The target is a bacterial DUF2283 domain-containing protein.

Target sequence: MKAEYDKETDTLTITLRNARVKESDEVRPGVIADFGYDGGVVGFEILQASKVVEQADEWSRGDSSDIDGQTARSK

Starting nanobody, numbered sequentially along the chain: QLQLVESGGGLVQPGGSLRLSCEASGFILSEYSAYWYRQAPGKQRELVAFITPGGARNYADSVKGRFTISRDNAKNTVYLQMNSLRPEDTAIYYCAKRNNEVTDRKNYWGKGTPVTVSS

Computed backbone of the complex, before any changes:
């Protein structure tokens, strides 16, 4: 399971498994579910994550540093 | 070669309407979810609406009932019809598509088209 925060959009992307996304739906305000070709959940996207997720700004550093290419630095 | 080009922005009075267009080239837009985001000065980009390959349409609560996303596959174009515009809708509006592979879930952004709602 991976979590990546995009500071530009204030969106936390949670990936549960490595599958291609076929379809998406906003299942609750600010919560998008991504579905694969088997109909199962692939991940979630949490909008306005800084207002919902405790310590969301810490995931910014993880997003940058957890990319093993060691490009910490968003553009 | 991949491009998203927005158009249709401008200055409009409160209560007015605008229709934004986003034309894609270099790929088939309908194979992806297409998104409209907006960014007011000093703020992060905010999701406004998106349309999925299956045709499902989703809207931020702040625009529900006022904005409509639609798509014309023959023109490889997605639209945002904005009605009952308010000053808080003032922003640069960006079209985006999102990659479907979870290992590369990056947005591809258009250039943006500015919308100003002011008396």
């Amino acid at each position: 399971m991976k979590a990546e925060y995009d500071k530009e959009t204030d969106t936390l992307t949670i990936t549960l498994r490595n599958a291609r996304v076929k379809e998406s739906d906003e299942v609750r305000p600010g919560v998008i579910a991504d579905f694969g070709y088997d109909g199962g959940v692939v991940g979630f996207e949490i909008l306005q994550a800084s207002k919902v997720v405790e310590q969301a700004d810490e995931w910014s550093r993880g997003d940058s540093s957890d990319i093993d290419g060691q490009t910490a630095r968003s553009k | 070669q991949l491009q998203l080009v927005e158009s249709g922005g401008g200055l409009v009075q409160p209560g007015g309407s605008l229709r934004l267009s986003c034309e894609a080239s270099g790929f088939i837009l309908s194979e992806y979810s297409a998104y409209w985001y907006r960014q007011a000065p000093g703020k992060q980009r905010e999701l406004v609406a998106f349309i999925t390959p299956g045709g499902a349409r989703n809207y931020a609560d702040s625009v529900k009932g006022r904005f409509t996303i639609s798509r014309d596959n023959a023109k490889n174009t997605v639209y945002l019809q904005m009605n009952s515009l308010r000053p808080e809708d003032t922003a640069i509006y960006y079209c985006a598509k999102r990659n479907n592979e979870v290992t590369d879930r990056k947005n591809y952004w258009g250039k943006g088209t500015p919308v100003t709602v002011s008396s």

All structures and binding effects described here are computed predictions, not measurements.

What happens with Arg98→Trp and Asn100→Ser in the binder's CDR3 loop?

Result: The design ranks far below the start, with no reliably modelled complex. Originally, Arg98 hydrogen-bonds to target Thr13 and forms a salt bridge with Glu45, while Asn100 pairs backbones with target Val21. Losing the charge may matter, but the two substitutions cannot be separated.

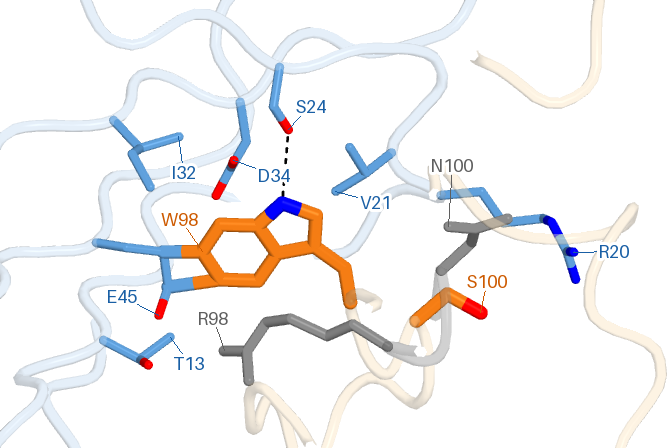
Arg98→Trp and Asn100→Ser near target Thr13, Val21 and Glu45, with old side chains gray, new ones orange and target residues blue. Each close-up shows one of several predicted models, with close polar atoms joined by dashes; some don't hold up in repeat predictions, and the text doesn't count them.

How does shortening a CDR3 acid, Glu101→Asp, affect the starting design?

Result: Predicted binding is essentially unchanged. Glu101 forms a salt bridge with target Arg20, which aspartate scarcely reaches, suggesting that this pairing contributes little.

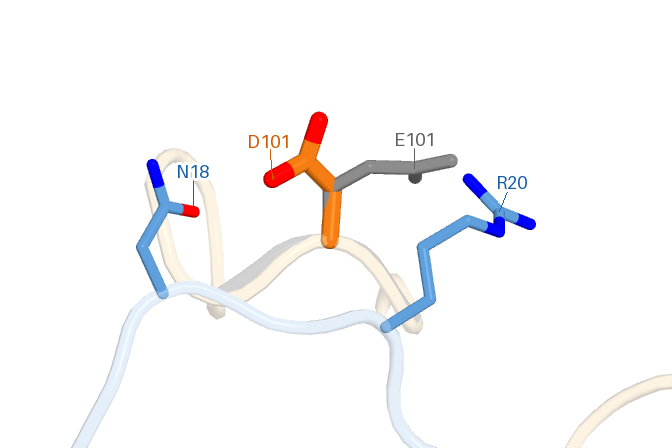
Glu101→Asp beside target Asn18 and Arg20.

What about Asn58→Asp in CDR2 with Val102→Ala in CDR3?

Result: Predicted binding is reduced. Asn58 hydrogen-bonds to the backbone of target Glu26, whereas aspartate brings a negative charge close to that acid. Alanine gives up valine's contact with target Thr15, keeping Asn18 and adding Ala19. Repulsion, altered packing or both could be responsible.

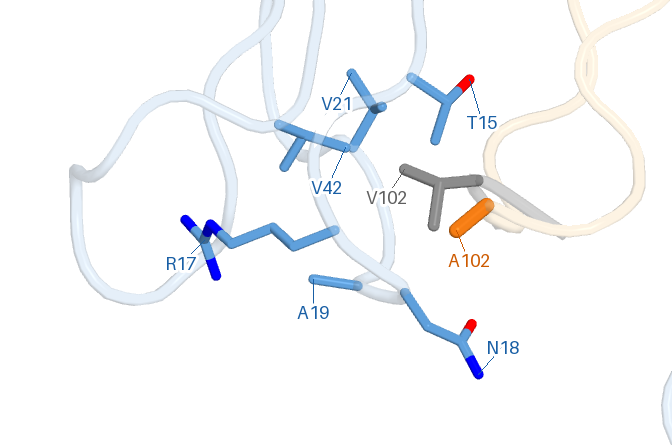
Val102→Ala near target Thr15, Asn18 and Ala19.

How does Ala56→Leu in CDR2 fare alongside Arg98→Pro?

Result: The design ranks much lower, and its placement on the target is uncertain. Ala56 only grazes target Glu23 to begin with. Proline cannot supply Arg98's polar contacts and restricts the backbone, though leucine's bulk may also contribute.

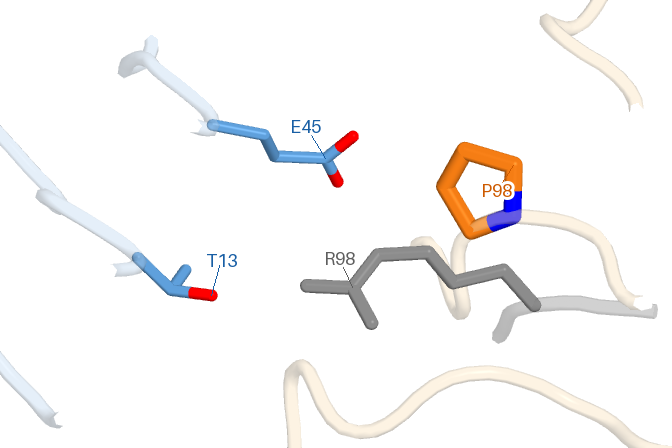
Arg98→Pro with target Thr13 and Glu45.

What follows from Pro53→Arg in CDR2 and Val102→Glu?

Result: Predicted binding is far weaker, with no dependable arrangement to inspect. Pro53 originally skims target Lys22 and Glu23, while Val102 rests against target Thr15 and Asn18. A new charge may be unwelcome at either site.

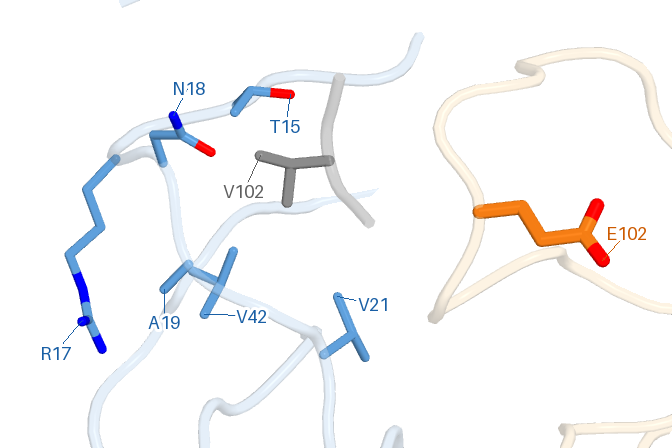
Val102→Glu, overlaid on the starting pose, near target Thr15, Val21 and Val42.

What if Arg98→Val accompanies Val102→Met?

Result: The ranking stays about level, so the start remains the current lead. Val98 loses arginine's links to target Thr13 and Glu45. Met102 keeps target Thr15, reaches Val21, Asp34, Val42 and Gly43, and pairs backbones with Ala19. A loss and a gain may be cancelling.

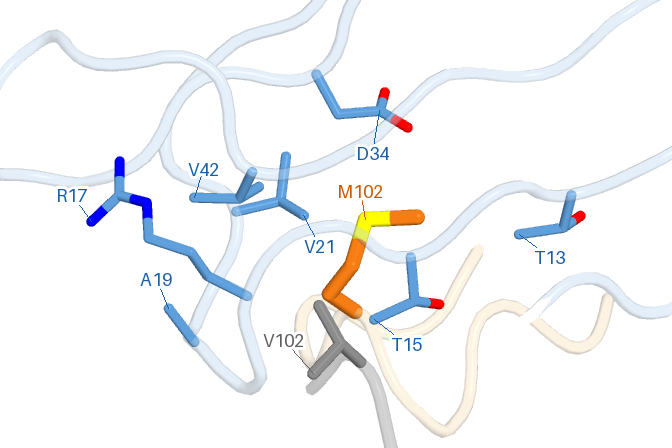
Val102→Met among target Thr15, Val21, Asp34 and Val42.

What does Val102→Met do alone?

Result: Predicted binding is improved, and this design becomes the current lead. Methionine's long, flexible, nonpolar side chain appears to suit the patch formed by target Thr15, Val21 and Val42, and its backbone again bonds to Ala19. Comparison with the previous design suggests that Arg98 is worth keeping.

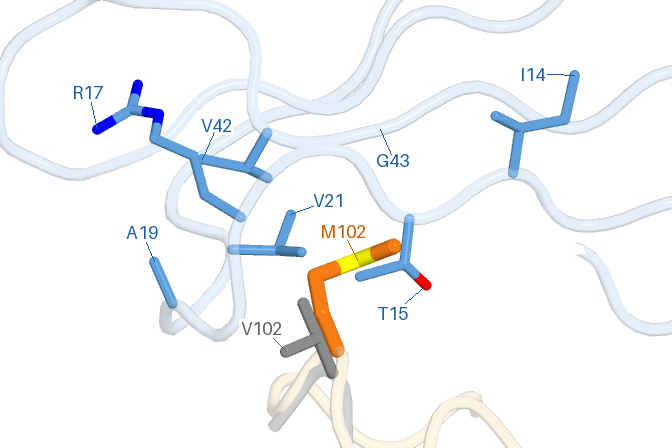
Val102→Met against target Thr15, Ala19, Val21 and Val42.

With Met102 carried forward, how do Gly54→Leu in CDR2 and Arg105→Ser in CDR3 fare?

Result: The design ranks far lower and yields no trustworthy complex. Serine cannot replace Arg105's salt bridges to target Asp34 and Glu45. Leucine might also disturb the loop where Gly54's backbone hydrogen-bonds to target Glu23.

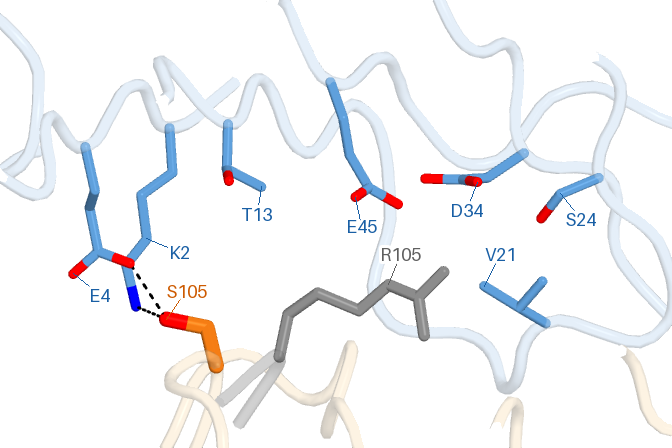
Arg105→Ser near target Thr13, Asp34 and Glu45.

What does one extra side-chain carbon, Asn100→Gln, do?

Result: Predicted binding is weaker. Glutamine preserves the packing against target Arg20 and backbone pairing with Val21, even adding a hydrogen bond to Val21. Binder Arg98 loses its packing against target Glu45, but the contacts do not clearly explain the decline.

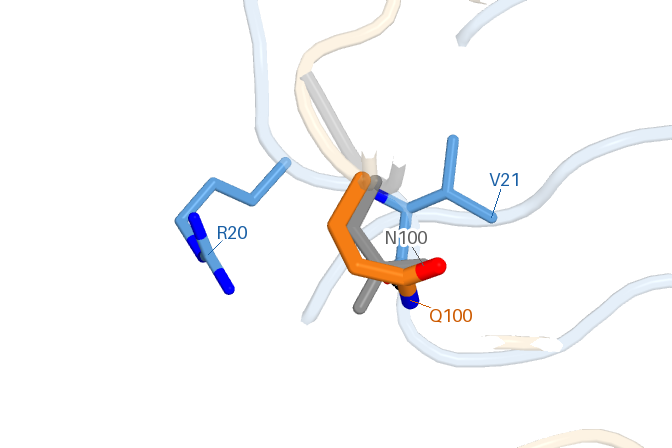
Asn100→Gln beside target Arg20 and Val21.

How does CDR3 respond to Glu101→Asp together with Asn107→Trp?

Result: The modelled interface improves, and both substitutions enter the current lead. Where Asn107 merely brushes target Thr9, tryptophan lays its broad ring against Thr9 and Thr11 and hydrogen-bonds to Asp6. Asp101 again loses the salt bridge to target Arg20. Since that substitution alone was neutral, tryptophan is the likelier contributor. The binder also shifts, bringing its Tyr35 onto target Ile32, Glu45 and Leu47, while its framework residues Gln44 and Arg45 lose hydrogen bonds.

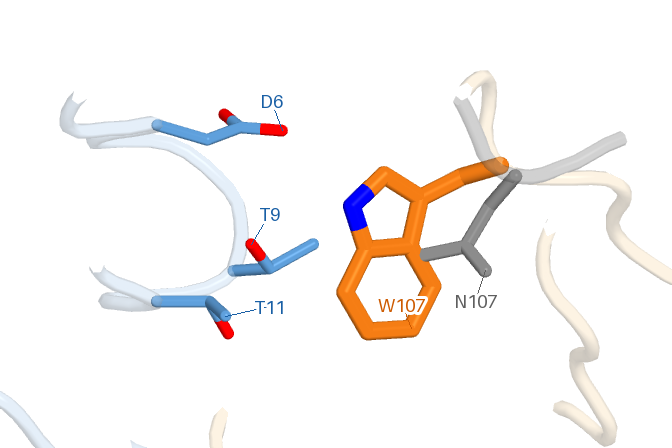
Asn107→Trp with target Asp6, Thr9 and Thr11.

What comes of Ala56→His and Met102→Ile?

Result: Predicted binding is greatly reduced. Histidine, like alanine, hardly engages the target. Isoleucine keeps target Thr15 and Ala19 but loses Val21 and Val42, perhaps because its branched side chain has less reach. The binder moves, and its Tyr35 contacts disappear.

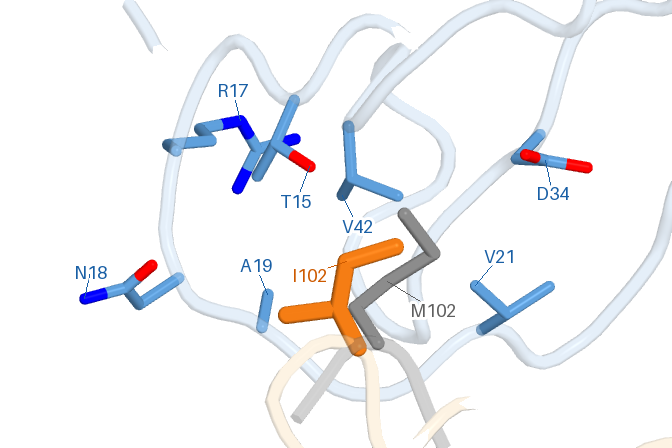
Met102→Ile near target Thr15, Ala19, Val21 and Val42.

And Phe50→Ile in CDR2 with Met102→Leu?

Result: The modelled interface deteriorates sharply. Phe50's ring spans target Glu26, Gly30, Ile32 and Leu47, while the smaller isoleucine retains only Ile32 and Leu47. Binder Tyr35 loses packing too. Leu102 keeps methionine's partners, so the visible losses point toward position 50, although leucine may share the cost.

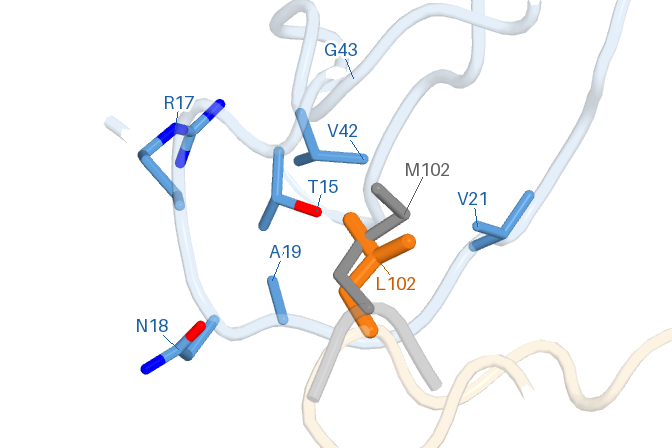
Met102→Leu among target Thr15, Ala19, Val21 and Val42.

What do Pro53→Ile and Ala56→Ser do to CDR2?

Result: The design ranks higher and becomes the current lead. Isoleucine extends proline's packing from target Ser24 to Glu23. Serine, which adds a hydroxyl, rests against target Glu26 and hydrogen-bonds to its backbone. Binder Thr52 trades a hydrogen bond with target Asp25 for one with Ser24's backbone. Together, the substitutions appear to fit the loop more closely along this strand.

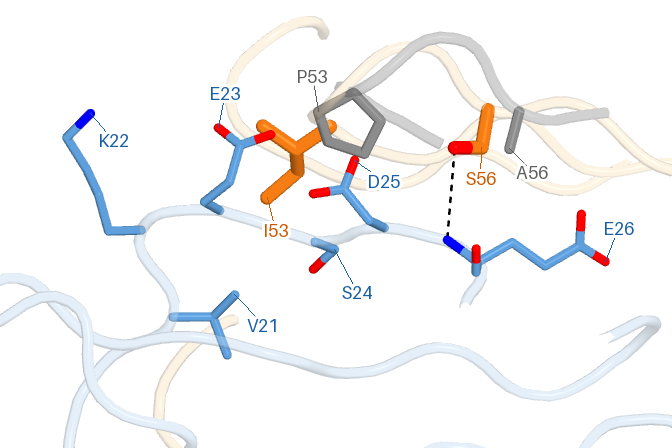
Pro53→Ile and Ala56→Ser along target Glu23, Ser24, Asp25 and Glu26.

From there, what is the effect of Ser56→Thr and Met102→Leu?

Result: Predicted binding is much weaker. Threonine loses serine's hold on target Glu26, possibly because its extra methyl fits poorly. The binder shifts, and its Tyr37 loses hydrogen bonds to target Thr9 and Thr11. Leucine again keeps methionine's partners, but touching the same residues need not mean fitting equally well.

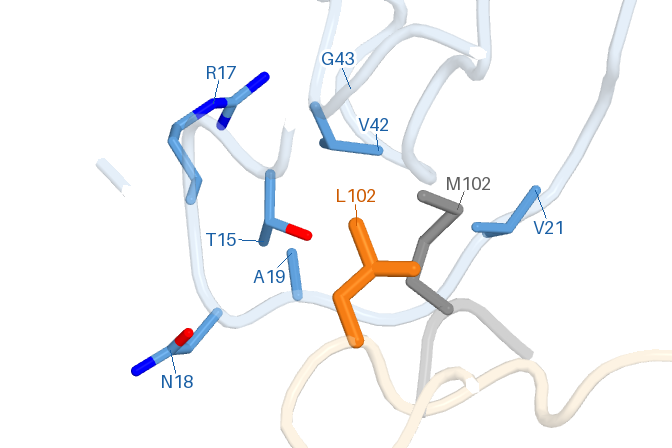
Met102→Leu beside target Thr15, Val21 and Val42.

How does Asn100→Arg fare with the reversion Trp107→Asn?

Result: This design ranks far lower. Arg100 retains the backbone pairing with target Val21 and adds hydrogen bonds, including one to target Tyr37, but sits near the positive Arg20. Asn107 gives up tryptophan's hold on target Asp6, Thr9 and Thr11, and the binder shifts. Repulsion and lost packing may both contribute.

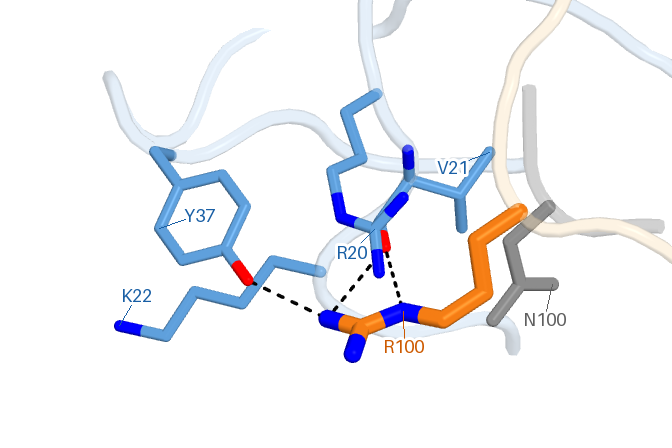
Asn100→Arg near target Arg20, Val21 and Tyr37.

What happens with Gly54→Arg in CDR2 and Thr103→Ala in CDR3?

Result: Predicted binding is about the same, so neither substitution is kept. Arg54 preserves glycine's backbone pairing with target Ser24 and adds salt bridges to Glu23 and Asp25. Ala103 touches target Asn18 as threonine does. The cost of stripping water from the charges, or binder Ser56's lost packing against target Glu26, may offset the new bridges.

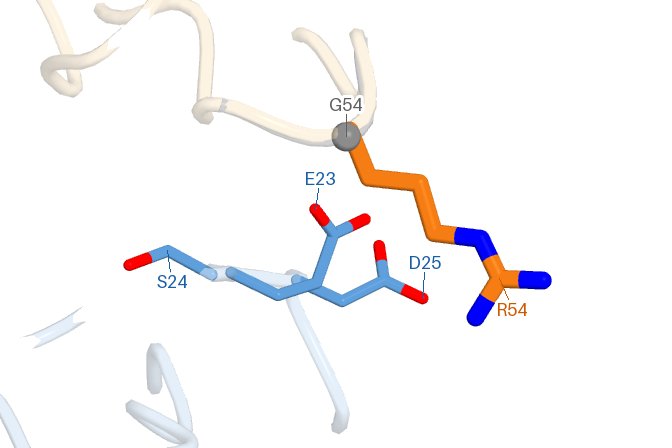
Gly54→Arg beside target Glu23, Ser24 and Asp25.

The best design overall carries Pro53→Ile, Ala56→Ser, Glu101→Asp, Val102→Met and Asn107→Trp. It ranks far above the start, with a confidently predicted interface.

Final sequence: QLQLVESGGGLVQPGGSLRLSCEASGFILSEYSAYWYRQAPGKQRELVAFITIGGSRNYADSVKGRFTISRDNAKNTVYLQMNSLRPEDTAIYYCAKRNNDMTDRKWYWGKGTPVTVSS

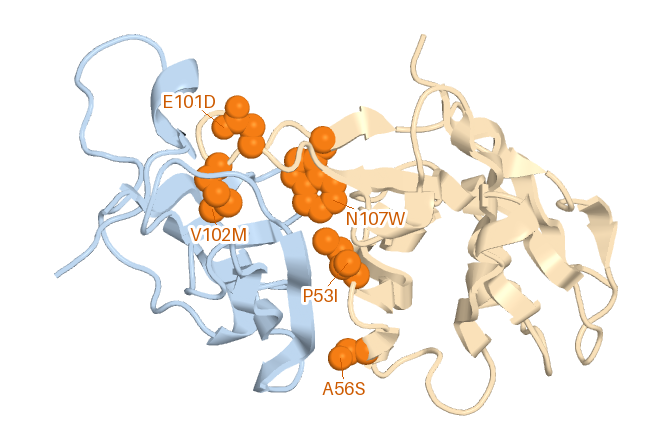
The final complex, with the target pale blue, the binder pale orange and side chains that differ from the start as orange spheres.

Against this target, the predictions favor a CDR3 that combines nonpolar reach with well-placed positive charge. Met102 extends to target Val21 and Val42, and Trp107 covers target Thr9 and Thr11. Arg98 and Arg105 meet the acidic patch of target Asp34 and Glu45, while a compact, neutral Asn100 pairs backbones with target Val21. Position 101 accepts either acid.

In CDR2, they favor aromatic Phe50 over target Ile32 and Leu47, with nonpolar Ile53 and small, polar Thr52, Ser56 and Asn58 following the target strand from Glu23 to Glu26. Binder Tyr35 and Tyr37 add hydrogen bonds.

The predictions discourage shorter, branched or charged replacements for Met102, longer side chains at 100, removal of either CDR3 arginine, and like charges beside target Glu26 or Arg20. Most of these cautions are inferred from paired substitutions, so the cost of each one alone remains uncertain.